Q: An isoleucine sits one residue from the end of the target, a leucine-rich repeat domain-containing protein from Bacillota. How does this minibinder meet it?

Target: MQMSSNNDFEIENGVLVKYTGAGGDVVIPDGVTSIGDWAFSRCEGLTSVTMPDSVTSIEDHAFCECTSLTSIVIPNGVTTIGDYMFHSCKSLTSVTIPDSVTSIGSVYLLIA

Starting binder: EKYARFKIAPGFGMKISIDRDRDIMIIEIRDSNGNLIFRKTLYGIEDLTDEEIEEVQREYDEVMQ

Modelled complex:
Amino acid sequence: MQMSSNNDFEIENGVLVKYTGAGGDVVIPDGVTSIGDWAFSRCEGLTSVTMPDSVTSIEDHAFCECTSLTSIVIPNGVTTIGDYMFHSCKSLTSVTIPDSVTSIGSVYLLIA
Amino acid sequence: EKYARFKIAPGFGMKISIDRDRDIMIIEIRDSNGNLIFRKTLYGIEDLTDEEIEEVQREYDEVMQ
């Protein structure tokens, strides 16, 4: 069995540890269950991200400083969201936190 | 830079929308059945102070008690 872990996605045991690509419209591979701490941090080219339904947790700072990200859809399977997930997302205009979330940290949204 | 900072109680959905062209921010909280239990519309968000944002946060906290 072969995993596509030698490109832009560093994945370990279902955890997306780090995205190392240039951004744009990114689709996270099926089978990822957790978006790791700092995984997309400072991905300034990220404009959209699609998370698979398998994701149940998004860790601290996962999208910190994603300065071109305009919106994000959090999958209904997510139960845990860490602190500062969207800190310094300067282009973000809409976030919906689904009611599936039972554990959540501090949410910071840049408004001006 | 100005940040909206909210603590979200488990079991409730929160939507924050910022319409920068109309200078409006809308904060909505819904229960697990989709019923709207809190909505606040802020106008003139380019001129909002940290105090005004914290006041909205306090109003939210009172509803969620």
């Amino acid at each position: 069995m072969q995993m596509s872990s030698n490109n832009d996605f560093e994945i370990e045991n279902g955890v997306l540890v780090k995205y190392t690509g240039a951004g744009g419209d990114v689709v996270i591979p099926d089978g990822v269950t957790s978006i790791g701490d700092w995984a997309f941090s400072r991905c300034e080219g990220l404009t959209s991200v699609t998370m698979p339904d398998s994701v149940t947790s998004i860790e601290d700072h996962a999208f910190c400083e994603c300065t071109s990200l305009t919106s994000i859809v959090i999958p209904n399977g997510v139960t845990t969201i860490g602190d500062y997930m969207f800190h310094s997302c300067k282009s973000l205009t809409s976030v919906t936190i689904p009611d599936s979330v039972t554990s959540i940290g501090s949410v910071y949204l840049l408004i001006a | 830079e100005k940040y909206a900072r909210f603590k979200i109680a488990p079991g409730f959905g929160m939507k924050i929308s910022i319409d920068r062209d109309r200078d409006i921010m809308i904060i909505e909280i819904r229960d697990s059945n989709g019923n709207l239990i809190f909505r606040k519309t802020l106008y003139g968000i380019e001129d909002l102070t940290d105090e005004e944002i914290e006041e909205v946060q306090r109003e939210y906290d009172e509803v969620m008690q």

A: Binder residues K2, M25 and I53 rest against that isoleucine, I111, while the binder's first two strands pair with target strands. Residues numbered above 80 are the target's, and the rest are the binder's. All structures and binding effects here are calculated, and only experiments could confirm them.

Q: What does Y3->L do in the first strand?

A: Predicted binding is essentially unchanged, so the starting design remains the template, the best so far. Y3 lies against H87 and Y108 through L110 and hydrogen-bonds to S88, whereas leucine only grazes L109. The tyrosine's contacts appear dispensable.

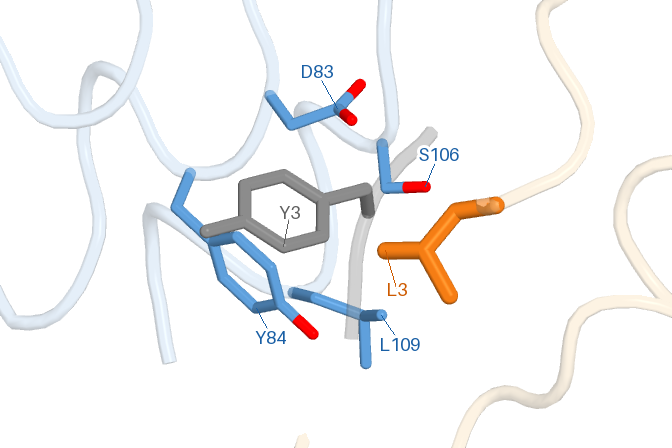
Y3->L near target Y84 and L109, with the old side chain gray, the new orange and the target blue. Here and below, any dashes link polar atoms that lie close in one sampled model; some don't hold up in repeat predictions, and the text doesn't count them.

Q: And R20->K, in a loop?

A: It is a poorer predicted binder, with no reliable placement. R20 hydrogen-bonds to the backbone of L92, L110 and I111. Lysine keeps the charge but probably cannot bridge those sites as arginine's broad guanidinium group does.

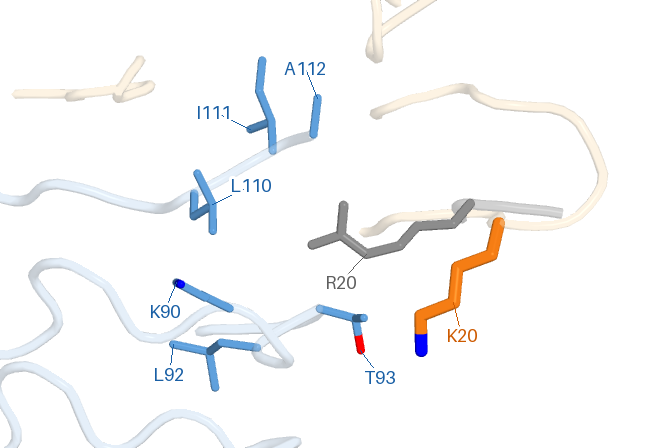
R20->K overlaid on the earlier pose, near target L92, L110 and I111.

Q: What about Y3->L with I8->L and S17->D?

A: This gives a predicted gain and becomes the template. The binder shifts, and L3 meets Y84. Loop residue 8 trades packing on I97 and I104 for a backbone bond to T102, while D17, in the second strand, gains a hydrogen bond to S94. R5 forms a salt bridge with D83, though K2 and A4 lose their strand pairing. Y3->L alone is neutral, so the other changes probably matter.

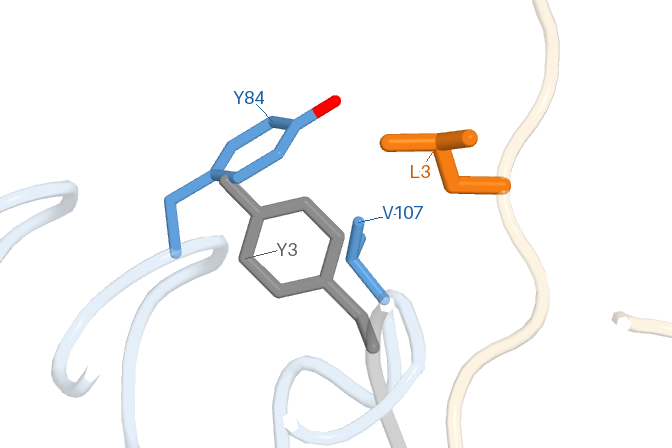
Y3->L near target Y84 and V107, with the old binder overlaid on the new pose.

Q: How do R5->M, F12->Y, G13->L and I18->T fare?

A: They score below the template, and the pose is uncertain. Methionine cannot reproduce R5's salt bridge or side-chain hydrogen bonds, and threonine offers less nonpolar surface than I18, which lies on T93. Positions 12 and 13 also grow bulkier near P98, so the cause is unresolved.

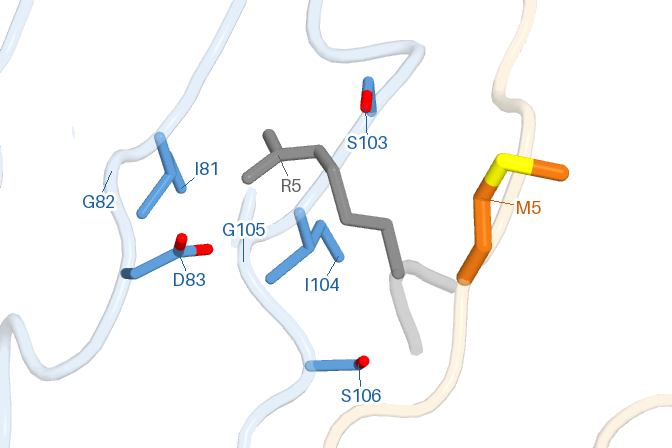
R5->M overlaid on the earlier pose, near target D83 and S103.

Q: And L3->R, D17->H and R20->S?

A: The set is predicted to diminish binding and yields no dependable pose. Serine is probably too short for R20's bonds to the C89, K90 and L92 backbone, but L3's packing on Y84 and D17's bond to S94 are also at stake.

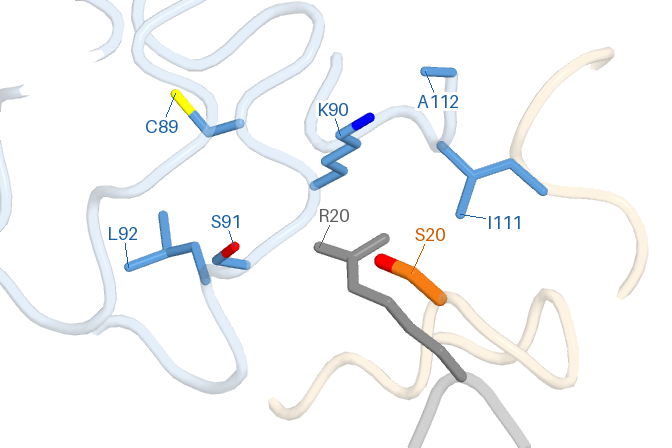
R20->S near target C89, K90 and L92.

Q: What comes of A4->V, A9->K, D23->G and I37->V?

A: A large predicted gain makes this the new template. A4 only brushes S106, but in the shifted pose V4 pairs with the L109 backbone and packs against I111. K2 pairs with I111 again, and R5 leaves D83. Valine suits strands and nonpolar neighbors, making it a plausible contributor, though the other three changes, without lasting target contacts, could act through the fold.

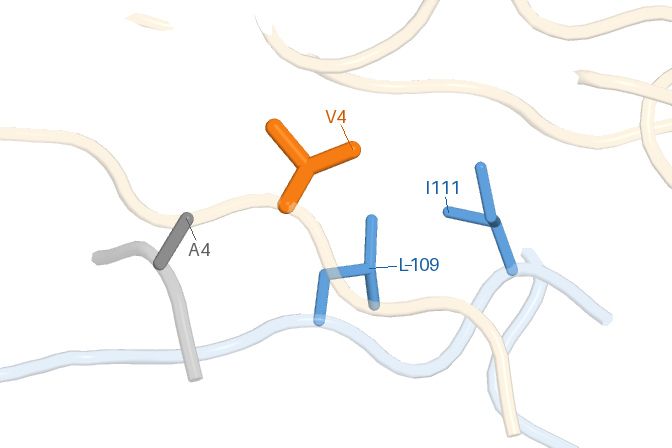
A4->V near target L109 and I111, with the old binder overlaid on the new pose.

Q: What about Y60->M, in the helix?

A: It is a better predicted binder and is carried forward. Neither side chain holds a target contact, so the reason is unclear. Elsewhere, R5 gains contacts with G105 and V107, F6 loses its backbone bond to V107, and R20 packs on I111 instead of bonding to it.

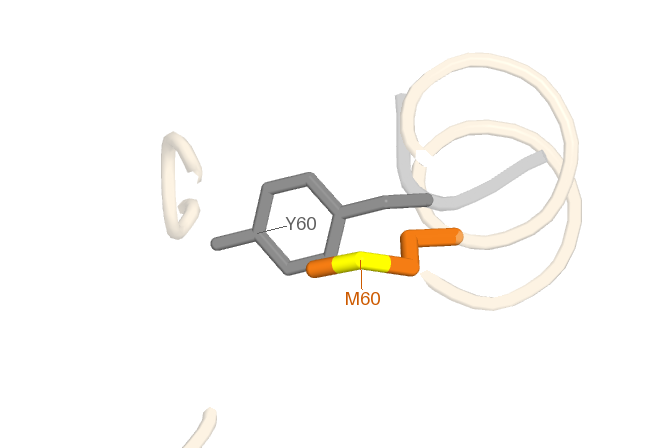
Y60->M with the old binder overlaid on the new pose and no target residue close enough to draw.

Q: And the loop changes R20->F, D31->E and L48->D?

A: The predicted loss is large, and no clear pose emerges. Phenylalanine cannot donate R20's bonds to L92 and L110. Position 48 also brings a charge near nonpolar I111, while D31 has little contact to lose, only skimming D99.

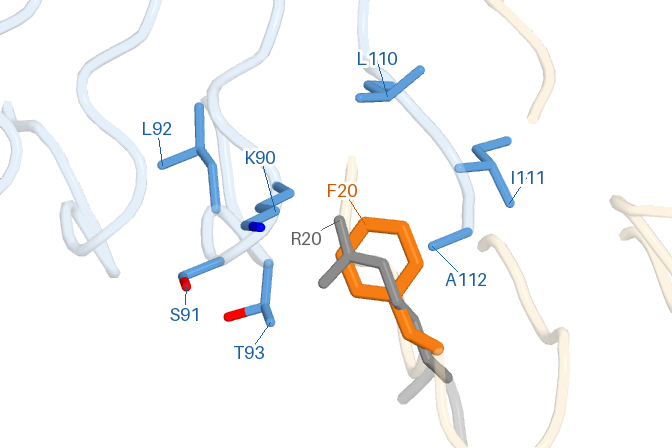
R20->F near target L92, L110 and I111.

Q: How about E1->H, F12->D, M14->Q and I16->V?

A: These score far below the template. Second-strand positions 14 and 16 keep their backbone bonds to I97 and V95, and V16 still touches L109. Position 1 loses L110, however, and R5 loses G105 and V107. Replacing nonpolar F12 and M14 with polar residues might also unsettle the binder.

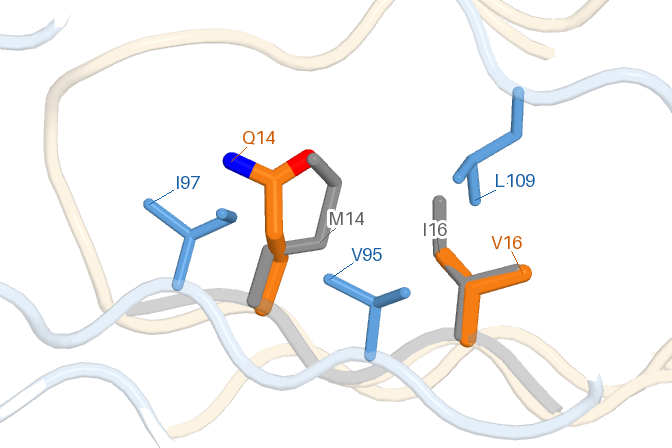
I16->V and M14->Q near target V95, I97 and L109.

Q: What does I18->Q do alone, in the second strand?

A: It is predicted to diminish binding sharply. Glutamine keeps the pairing with T93 and adds hydrogen bonds to the L92 and L110 backbone, but gives up I18's packing on I111. K2 and R5 lose contacts too. The extra bonds apparently cannot repay placing a polar amide among nonpolar side chains.

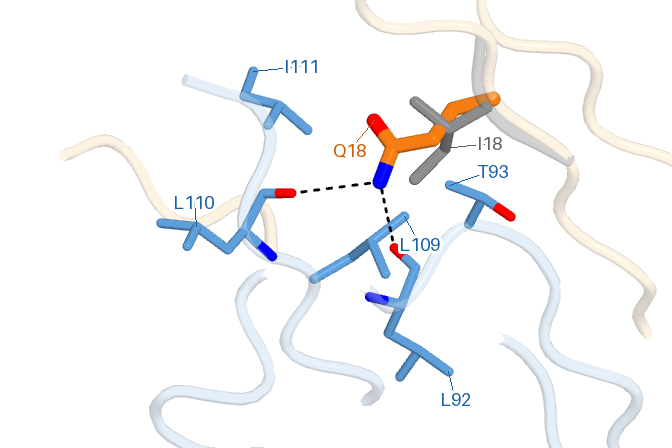
I18->Q near target L92, T93, L110 and I111.

Q: And I16->H, I18->F and R20->F together?

A: The result is a much poorer predicted binder that cannot be placed with confidence. Rings replace the isoleucines resting on L109 and I111, possibly crowding them, and R20's hydrogen-bond donors disappear.

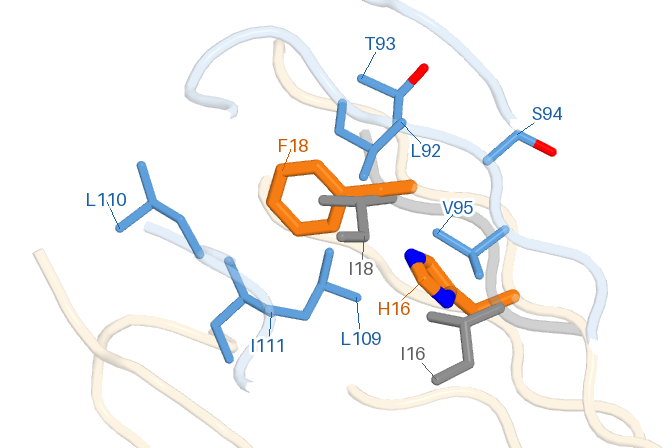
I16->H and I18->F overlaid on the earlier pose, near target V95, L109 and I111.

Q: What about R5->I, G13->Y, K15->A and I45->L?

A: They bring a large predicted loss, with the pose unresolved. R5 bonds to the G105 backbone and stretches along S106 to Y108, which short, nonpolar isoleucine is unlikely to match. Added bulk at 13, a trimmed K15 near T96 or altered packing of residue 45 on I111 could contribute.

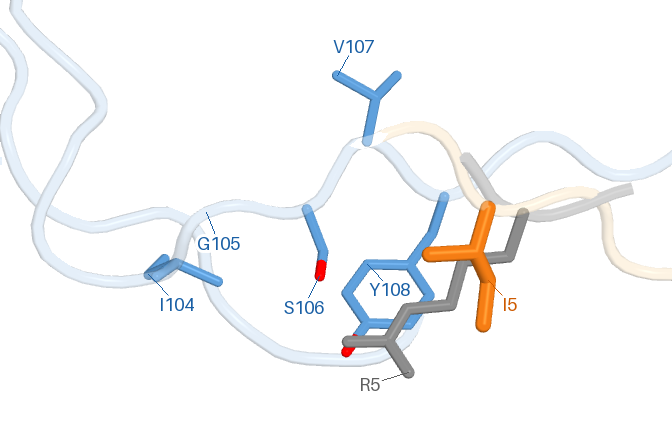
R5->I near target G105 through Y108.

Q: And E1->D, K2->N, G11->R and E46->D?

A: This design scores well below the template and lacks a trustworthy pose. E1 lies on L110, and K2 pairs with and packs against I111 and A112, so shorter side chains may cover this end poorly. G11 and E46 hardly reach the target, though losing glycine could strain its loop.

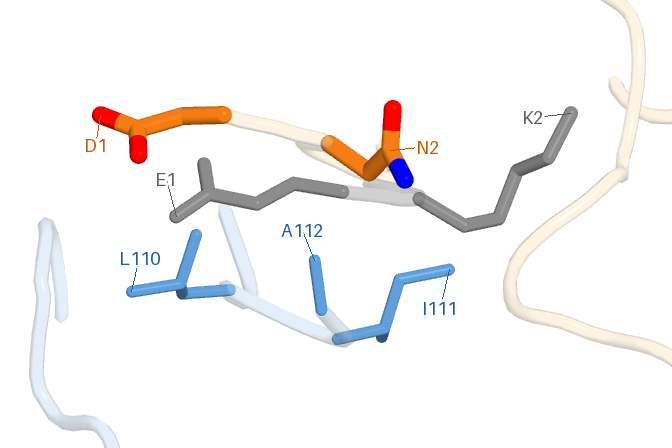
K2->N and E1->D near target L110, I111 and A112.

Q: How does I16->Y fare by itself?

A: Predicted binding diminishes greatly. Tyrosine retains the V95 pairing and L109 packing, and adds a bond to S94 and packing on V95. Yet R5 loses G105 and V107, and R20 loses I111, suggesting that the large ring disturbs the surrounding fit.

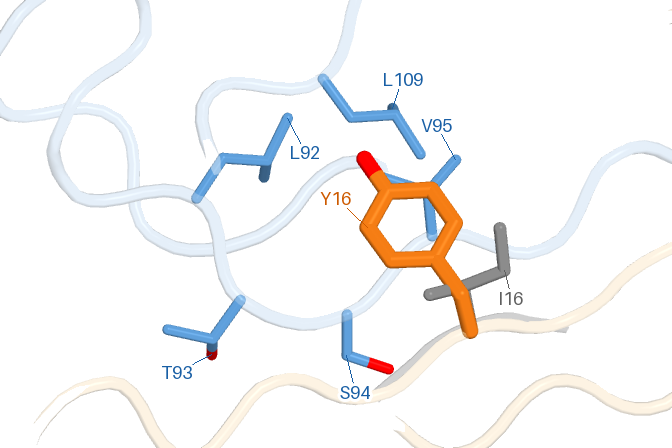
I16->Y near target S94, V95 and L109.

Q: What of E1->F, V4->I, F12->Y and L48->I?

A: The predicted loss is steep, and placement is unreliable. Extra bulk where V4 meets I111, or where E1 meets L110, might interfere. F12 and L48 make only glancing contacts, but no single change can be blamed.

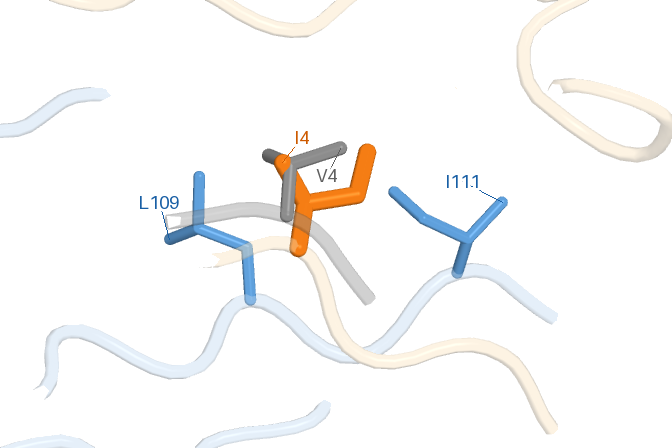
V4->I near target L109 and I111.

Q: And L3->E?

A: It is a far poorer predicted binder. Glutamate touches Y108 and L110 as leucine does, but a charge probably suits their largely nonpolar surfaces badly. I18 also loses I111 and R5 loses G105 and V107, although F6 and M14 gain contacts with V107.

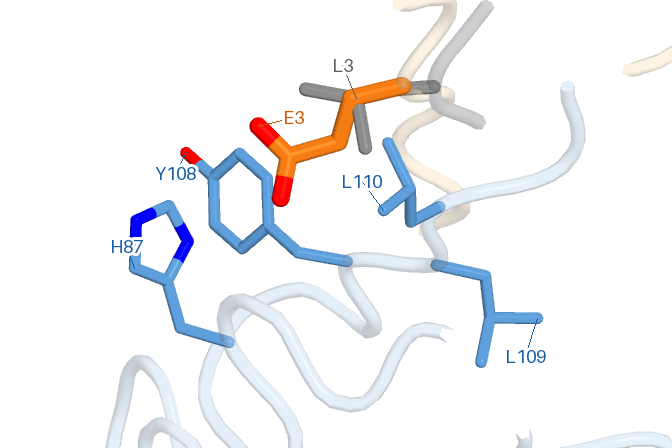
L3->E near target Y108 and L110.

Q: What about K2->F, R5->I, R20->K and M25->W?

A: They score far below the template, with no settled pose. Both arginines' hydrogen-bonding groups are replaced, and large rings at position 2 and third-strand position 25 may crowd I111. R20->K alone is already unfavorable in the starting design.

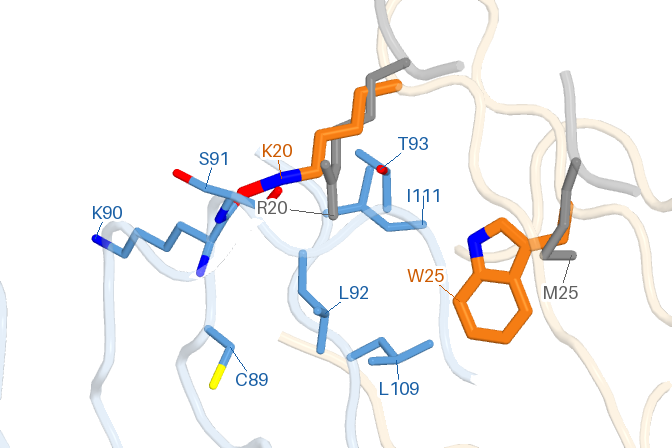
R20->K and M25->W near target L92, L109 and I111.

Q: Which design is best overall?

A: The template combining Y3->L, A4->V, I8->L, A9->K, S17->D, D23->G, I37->V and Y60->M. It is a far better predicted binder than the starting design, with a confidently modelled interface.

Final binder: EKLVRFKLKPGFGMKIDIDRDRGIMIIEIRDSNGNLVFRKTLYGIEDLTDEEIEEVQREMDEVMQ

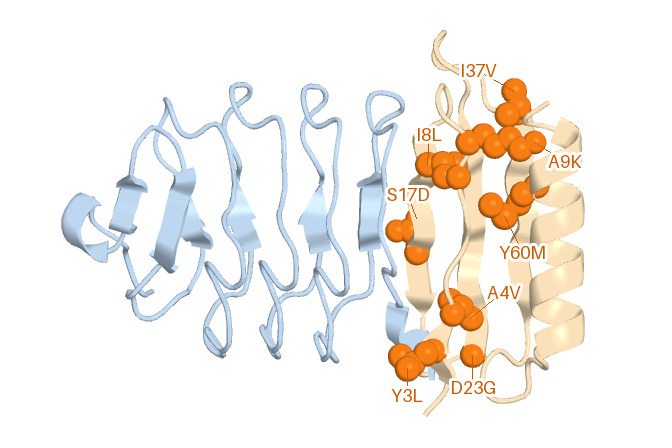
The final complex, target pale blue and binder pale orange, with changed side chains as orange spheres.

Q: So what does this target want from a binder?

A: The predictions favor backbone pairing along two edges: binder residues 2 and 4 with L109, I111 and A112, and residues 14, 16 and 18 with I97, V95 and T93. They favor moderately sized nonpolar side chains around L109 and I111, especially I16 and I18, supported by V4, M25 and I45, plus an uncharged residue at 3.

Arginine at 20 is preferred for reaching the target backbone. R5 along G105 to Y108 and D17 beside S94 also look useful, though neither is changed in isolation. The predictions argue against lysine at 20, glutamate at 3, glutamine at 18 and tyrosine at 16, even where such a change adds hydrogen bonds.